Shaping a minibinder against prophage integrase IntS

The target is the prophage integrase IntS, possibly just one domain of it. The site is a face of strands and loops bearing Arg31, Thr33, Arg39 and Ser52, together with a helix that carries Arg85. All the structures and binding outcomes here come from computer prediction, not from measurement.

Target sequence: MALSDTAIRNAKPQTKQYKLFDGGGLFLIVRPTGAKLWRLKYRFGGKELQLSIGTYPETTLKEARERREDARRTMDAGADPSVERKKVAAAAVLAAGSTFSVIAEE

Starting binder, 74 residues: GPADNVVLSPEILAALRAARGDPVKTEKVLDKYVLGHLSEPKSERGLDLFDRYAKKNGRITEEDFREVVAVALQ

Here is the predicted structure of the unmutated complex.
Amino acid sequence: MALSDTAIRNAKPQTKQYKLFDGGGLFLIVRPTGAKLWRLKYRFGGKELQLSIGTYPETTLKEARERREDARRTMDAGADPSVERKKVAAAAVLAAGSTFSVIAEE
Amino acid sequence: GPADNVVLSPEILAALRAARGDPVKTEKVLDKYVLGHLSEPKSERGLDLFDRYAKKNGRITEEDFREVVAVALQ
Repeated sequence: MALSDTAIRNAKPQTKQYKLFDGGGLFLIVRPTGAKLWRLKYRFGGKELQLSIGTYPETTLKEARERREDARRTMDAGADPSVERKKVAAAAVLAAGSTFSVIAEE
Repeated sequence: GPADNVVLSPEILAALRAARGDPVKTEKVLDKYVLGHLSEPKSERGLDLFDRYAKKNGRITEEDFREVVAVALQ
């Protein structure tokens, strides 16, 4: 069942994190800290993957749904949506003992 | 240690300093810059450690953040 702005706004943190589902792989994690994290669960190349697509309320329900559709279009074109997001996160993880292929940013 | 290998970009450092150790704000920084590329088990591992530091200390230091990132990336 699809989420409403009211349901999201009224979701209170609990001792353990929990998920609120909008459908189509989009869900919101309600963290014990009170943070509300948007996630998109999807399959690509035979793997089940997850993409972080923002935080509520900075990213609204409408924006989260738009980002889900953008990711779907990327997958329809044969590309993994998370590859594009690596450009933004590359600096944080370069030094974690991993070798990364850094995609040049325009 | 593994956290010693985590180098934070100037952009992430600025965001962490703006958060001033607040657990909610710091978790949003972690989500924006790190968690988007992690599988669910790795993301959960990082968030479990994050919760421990937030609960124990009431705030998240730069070194705590580096340790969370290192653990999540294992």

Each trial makes substitutions in the incumbent, the best design so far, and is compared with it.

Q: Binder Asn5 makes a backbone hydrogen bond with target Ala96, Thr26 has no steady partner, and His37 lies against target Arg85 and Ala89. Would the N5D, T26V, H37F variant be predicted to bind less well than the incumbent?

A: Yes, far less well, with no reliable placement on the target. Phenylalanine lacks histidine's polar ring nitrogens, but any of the substitutions could be responsible.

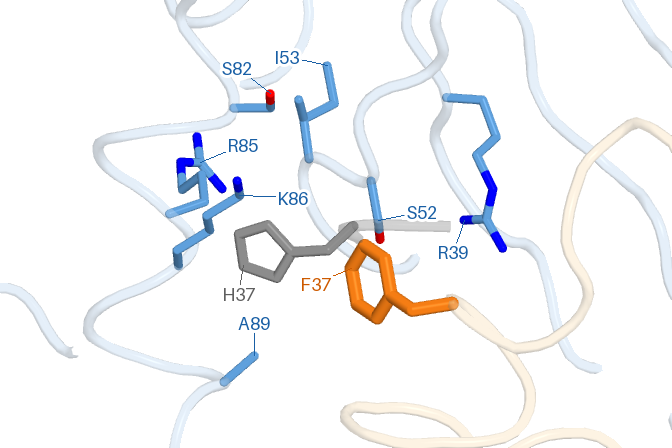
H37F overlaid on the earlier pose near target Arg85 and Ala89, with the old side chain gray, the new one orange and target residues blue. The close-ups each come from a single predicted structure, whose polar contacts are dashed; a bond that most other predictions lack is treated as absent in the text.

Q: Binder Asp31 forms a salt bridge with target Arg39 and a hydrogen bond with Ser52. Gly36 grazes target Leu51 and Ser52, and Leu73 grazes target Val93 and Ala96. Is D31E, G36N, L73I predicted to be better, worse or the same?

A: Far worse, and its position is uncertain. Replacing glycine may crowd the interface, though nothing isolates that effect.

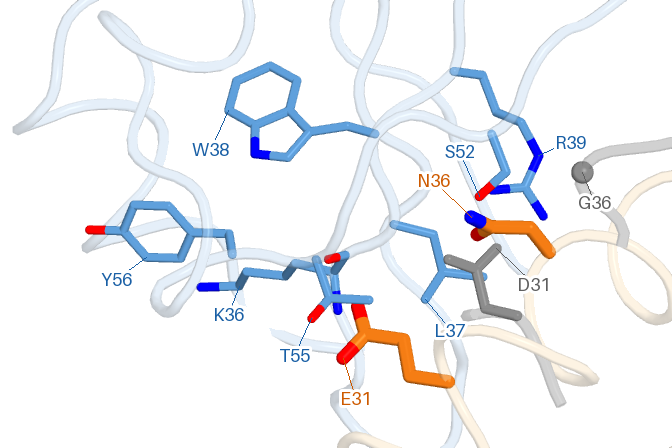
D31E and G36N overlaid on the earlier pose near target Leu37, Arg39 and Ser52.

Q: Binder Ser43, in the third helix, only brushes target Arg39. Does S43R strengthen the modelled hold?

A: No, predicted binding stays roughly where it was. The arginine hydrogen-bonds to target Gln50 but brings positive charge near Arg39, and the effects may cancel.

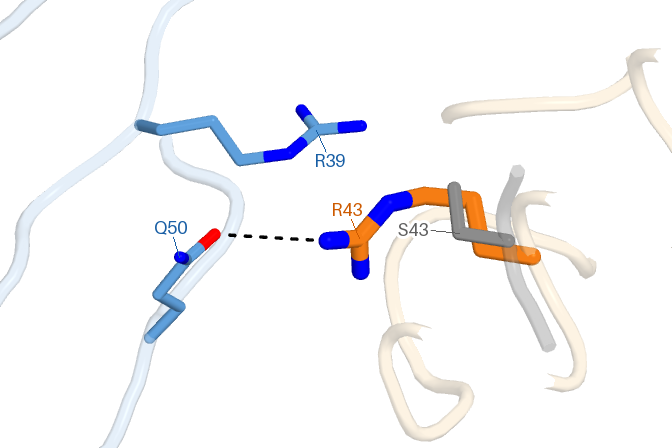
S43R beside target Arg39 and Gln50.

Q: Binder Ser9, in a loop, skims target Ala91, while Asp51 forms a salt bridge with target Arg31. Would the predictions prefer S9R, D51W over the incumbent?

A: No, the incumbent wins by far, and the variant finds no dependable pose. Trading a salt bridge for a bulky neutral ring is a plausible cause, though S9R may contribute.

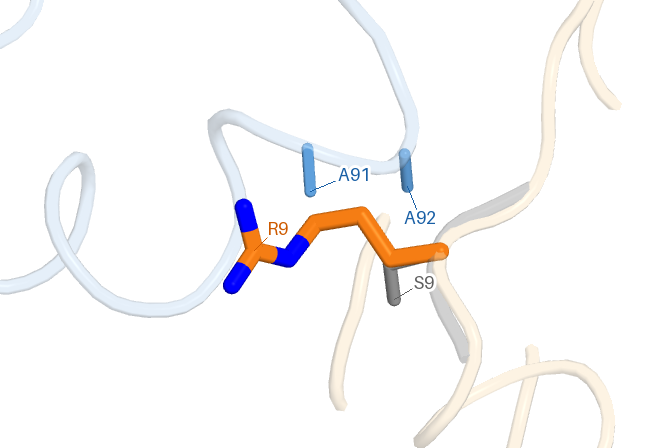
S9R overlaid on the earlier pose near target Ala91 and Ala92.

Q: In the binder's second helix, Glu27 pairs with target Arg31 and hydrogen-bonds to Thr33, while Asp31 pairs with target Arg39. What are E27H and D31Y likely to do to binding?

A: They are predicted to diminish it greatly, leaving no trustworthy contacts to read. Both remove a negative charge facing an arginine, which probably matters.

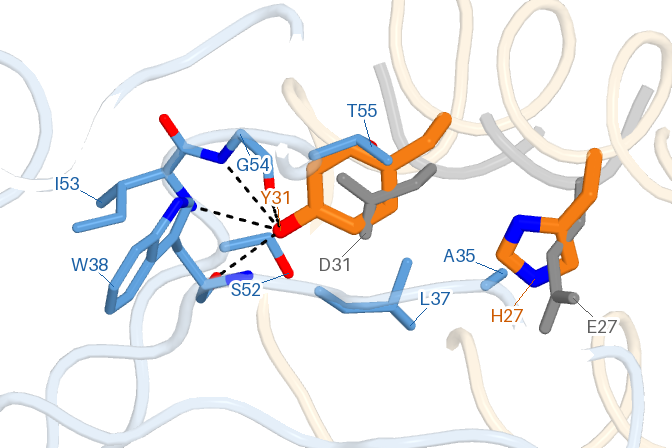
D31Y and E27H near target Ala35, Leu37 and Ser52.

Q: Binder Asn5 bonds to target Ala96 through its backbone, Val6 brushes target Ala95, and Asp51 pairs with target Arg31. Would N5M, V6L, D51A be expected to bind less well?

A: Yes, much less well, with no settled pose. Losing Asp51 again accompanies a large drop, which suggests its charge matters without proving it.

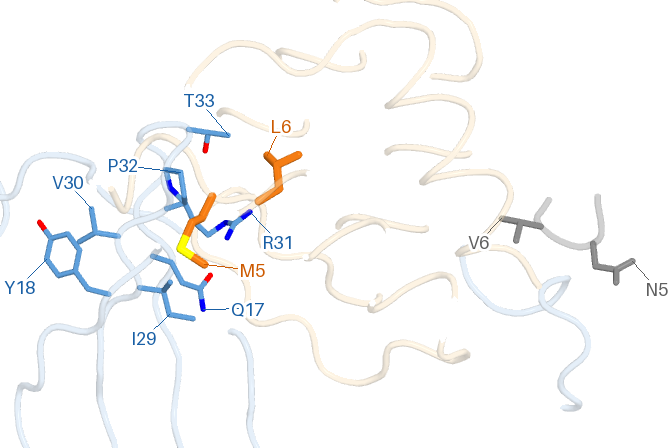
N5M and V6L overlaid on the earlier pose near target Gln17, Arg31 and Thr33.

Q: Binder Val24 rests against target Thr33 and Ala35, and Ser43 lies just within reach of target Arg39. Is V24M with S43R computed to be better, worse or the same?

A: Better, and both substitutions enter the incumbent. The binder shifts, Met24 adds contact with target Gly34, and Arg43 lies against target Arg39. Since S43R alone made little difference, the longer side chain at 24 probably supplies the gain, alone or in cooperation with Arg43.

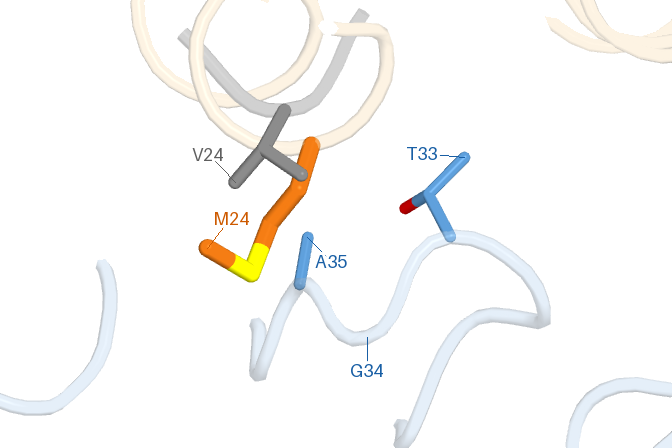
V24M beside target Thr33, Gly34 and Ala35.

Q: Binder His37 now hydrogen-bonds to target Arg85 and touches Val88 and Ala89. Does H37E strengthen the predicted hold?

A: No, modelled binding gets weaker. Glu37 bonds to the backbone of target Lys86 but loses the Arg85 hydrogen bond and the Val88 contact. It forms no salt bridge in this pose, so its charge may go unrewarded.

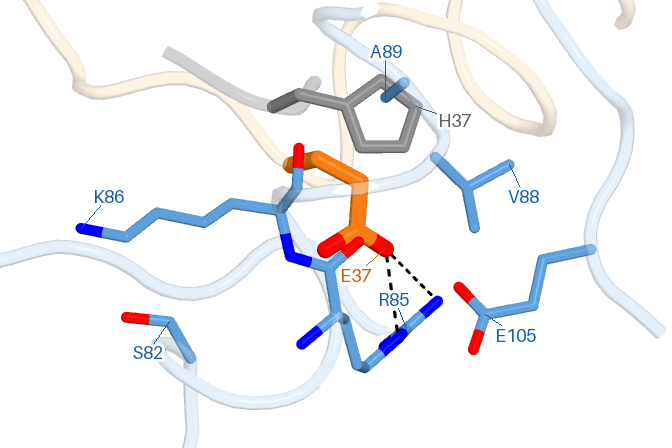
H37E near target Arg85, Lys86 and Ala89.

Q: Binder Arg43 leans on target Arg39 despite their like charges. Would R43K be preferred for engaging the target?

A: No, the incumbent is predicted to bind better. The pose shifts, and Lys43 hydrogen-bonds to target Ser52 while binder Asp31 loses its own bond there. Lysine may keep the repulsion without matching arginine's broad contact.

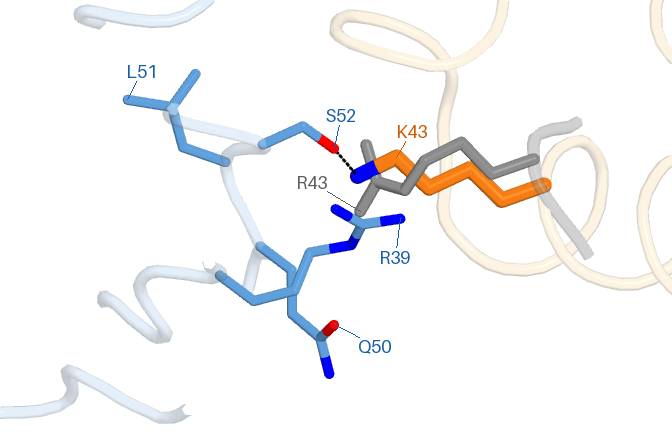
R43K near target Arg39, Gln50 and Ser52.

Q: Binder Glu27 holds target Arg31 by a salt bridge and Thr33 by a hydrogen bond. What is E27D likely to do?

A: It enhances predicted binding and joins the incumbent. Asp27 keeps both bonds and rests against target Thr33, while the shifted pose returns binder Asp31 to contact with target Leu37. The shorter acid may allow a snugger fit.

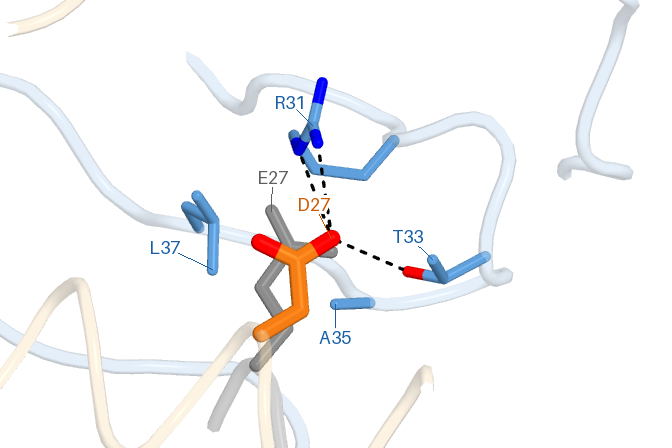
E27D beside target Arg31, Thr33 and Ala35.

Q: Binder Met24 covers target Thr33, Gly34 and Ala35, and Arg43 sits near target Arg39. Would M24A, R43V be predicted to bind less well?

A: Yes, far less well, and the binder cannot be placed with confidence. Both side chains shrink and may no longer reach the target, but their effects cannot be separated.

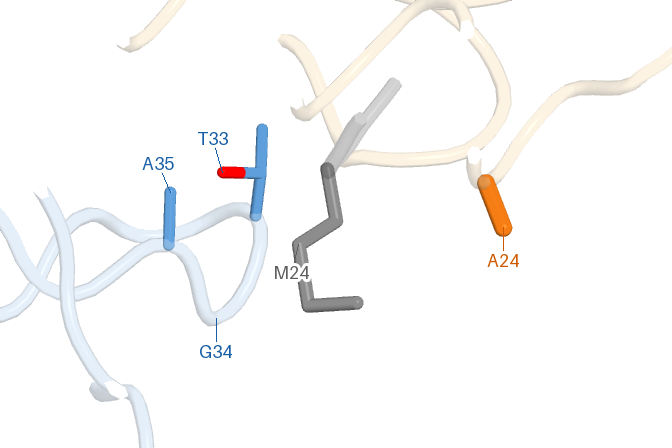
M24A overlaid on the earlier pose near target Thr33, Gly34 and Ala35.

Q: Binder Lys28 touches target Ala35 and Thr55, bonds to the Tyr56 backbone and forms a salt bridge with Glu58. Is K28L predicted to be better, worse or the same?

A: Worse. In a shifted pose, leucine still touches target Ala35 and Thr55 but makes neither polar interaction. Lysine's charged tip therefore seems to matter.

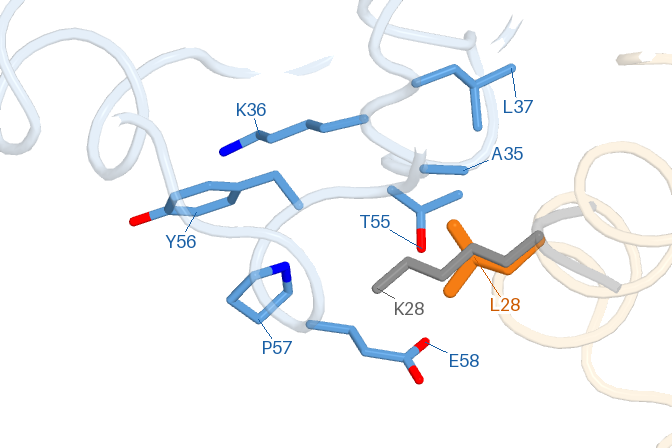
K28L near target Thr55, Tyr56 and Glu58.

Q: Binder Asp31 engages target Leu37, Arg39 and Ser52, and Leu47 lies against target Arg31. Do D31V and L47F strengthen the computed hold?

A: No, predicted binding gets much weaker, with no credible pose. Valine cannot make aspartate's salt bridge or hydrogen bond, a likely cost, although the bulkier Phe47 may share the blame.

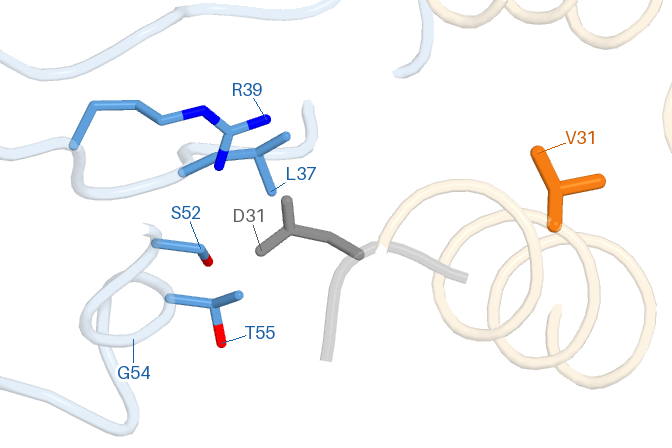
D31V overlaid on the earlier pose near target Leu37, Arg39 and Ser52.

Q: Binder Met24 spans the target's turn from Thr33 to Ala35. Would the predictions prefer M24Q?

A: No, neither is expected to bind better, so methionine stays. The pose shifts, and glutamine covers the same residues while adding a hydrogen bond to the target's Thr33 backbone. Reach may count for more here than greasiness.

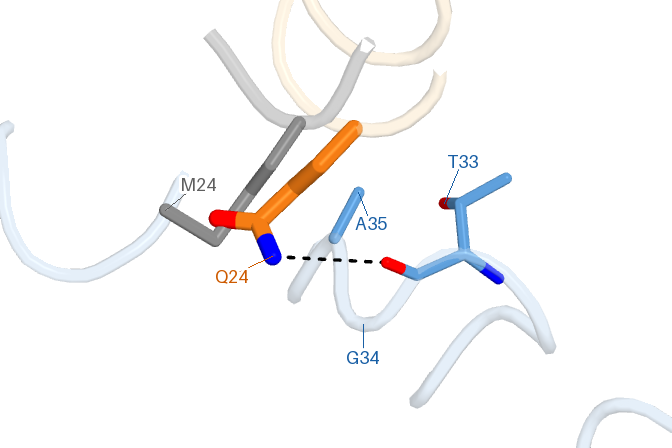
M24Q beside target Thr33, Gly34 and Ala35.

Q: Binder Met24 still sits on that turn. What is M24E likely to do?

A: Next to nothing to predicted binding, so the incumbent stands. The binder moves, but glutamate keeps contact with target Thr33, Gly34 and Ala35. A side chain of similar length apparently serves even when charged.

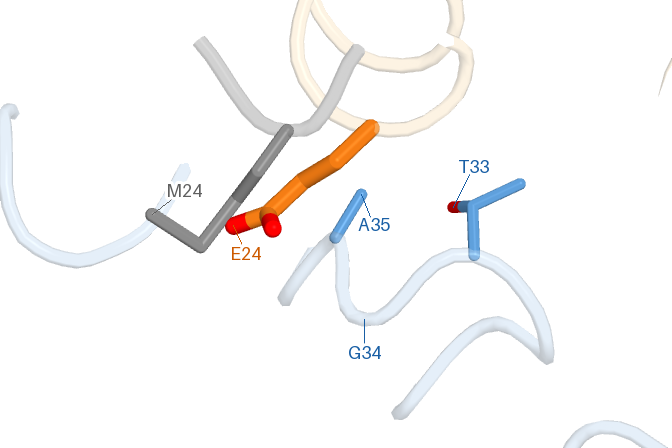
M24E beside target Thr33, Gly34 and Ala35.

Q: Binder Asp31 bonds to target Arg39 and Ser52, His37 rests on target Arg85 and Ala89, and Leu47 touches target Arg31. Would D31E, H37E, L47H be predicted to bind less well?

A: No, it is predicted to bind better, and all three are kept. In a shifted pose, Glu31 preserves aspartate's contacts, Glu37 forms a salt bridge with target Arg85, and His47 adds a hydrogen bond to target Gln17 while still touching Arg31. No single substitution can take the credit. H37E hurt on its own in an earlier design, so its value may depend on a pose that permits the salt bridge.

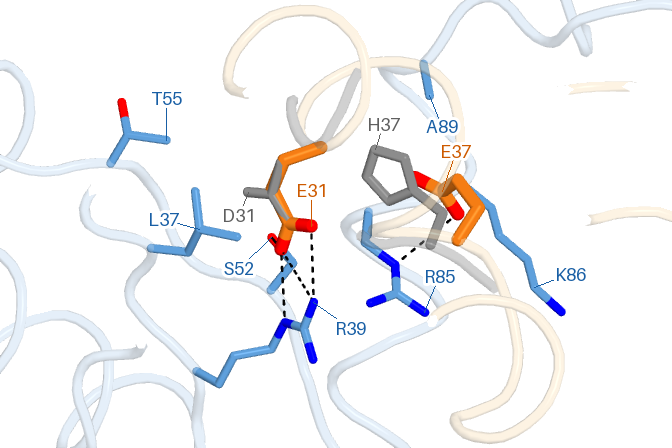
D31E and H37E near target Arg39, Ser52 and Arg85.

The overall best design carries V24M, E27D, D31E, H37E, S43R and L47H. It is predicted to bind far better than the start, with a confidently modelled interface.

Final sequence: GPADNVVLSPEILAALRAARGDPMKTDKVLEKYVLGELSEPKRERGHDLFDRYAKKNGRITEEDFREVVAVALQ

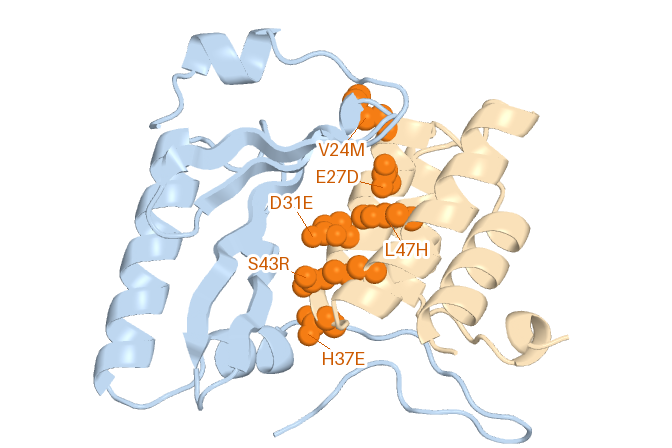
The whole final complex, with the target pale blue, the binder pale orange and side chains that differ from the start as orange spheres.

The predictions favor a binder whose second and third helices meet the target's arginines with acids. Binder Asp27 and Asp51 engage target Arg31, while Glu31 and Glu40 engage target Arg39. Binder Glu37 pairs with target Arg85, though it appears useful only in the right setting. Binder Lys28 supplies the opposite charge for target Glu58.

Around those pairs, the predictions favor a long side chain at binder position 24, where methionine, glutamine and glutamate fare alike. They prefer aspartate to glutamate at 27 and arginine to lysine at 43, and they accommodate histidine at 47, beside target Gln17. They argue against leucine at 28, and against neutralizing the acids at 27, 31 and 51 or shrinking 24 and 43 together, although those last warnings rest on combined substitutions.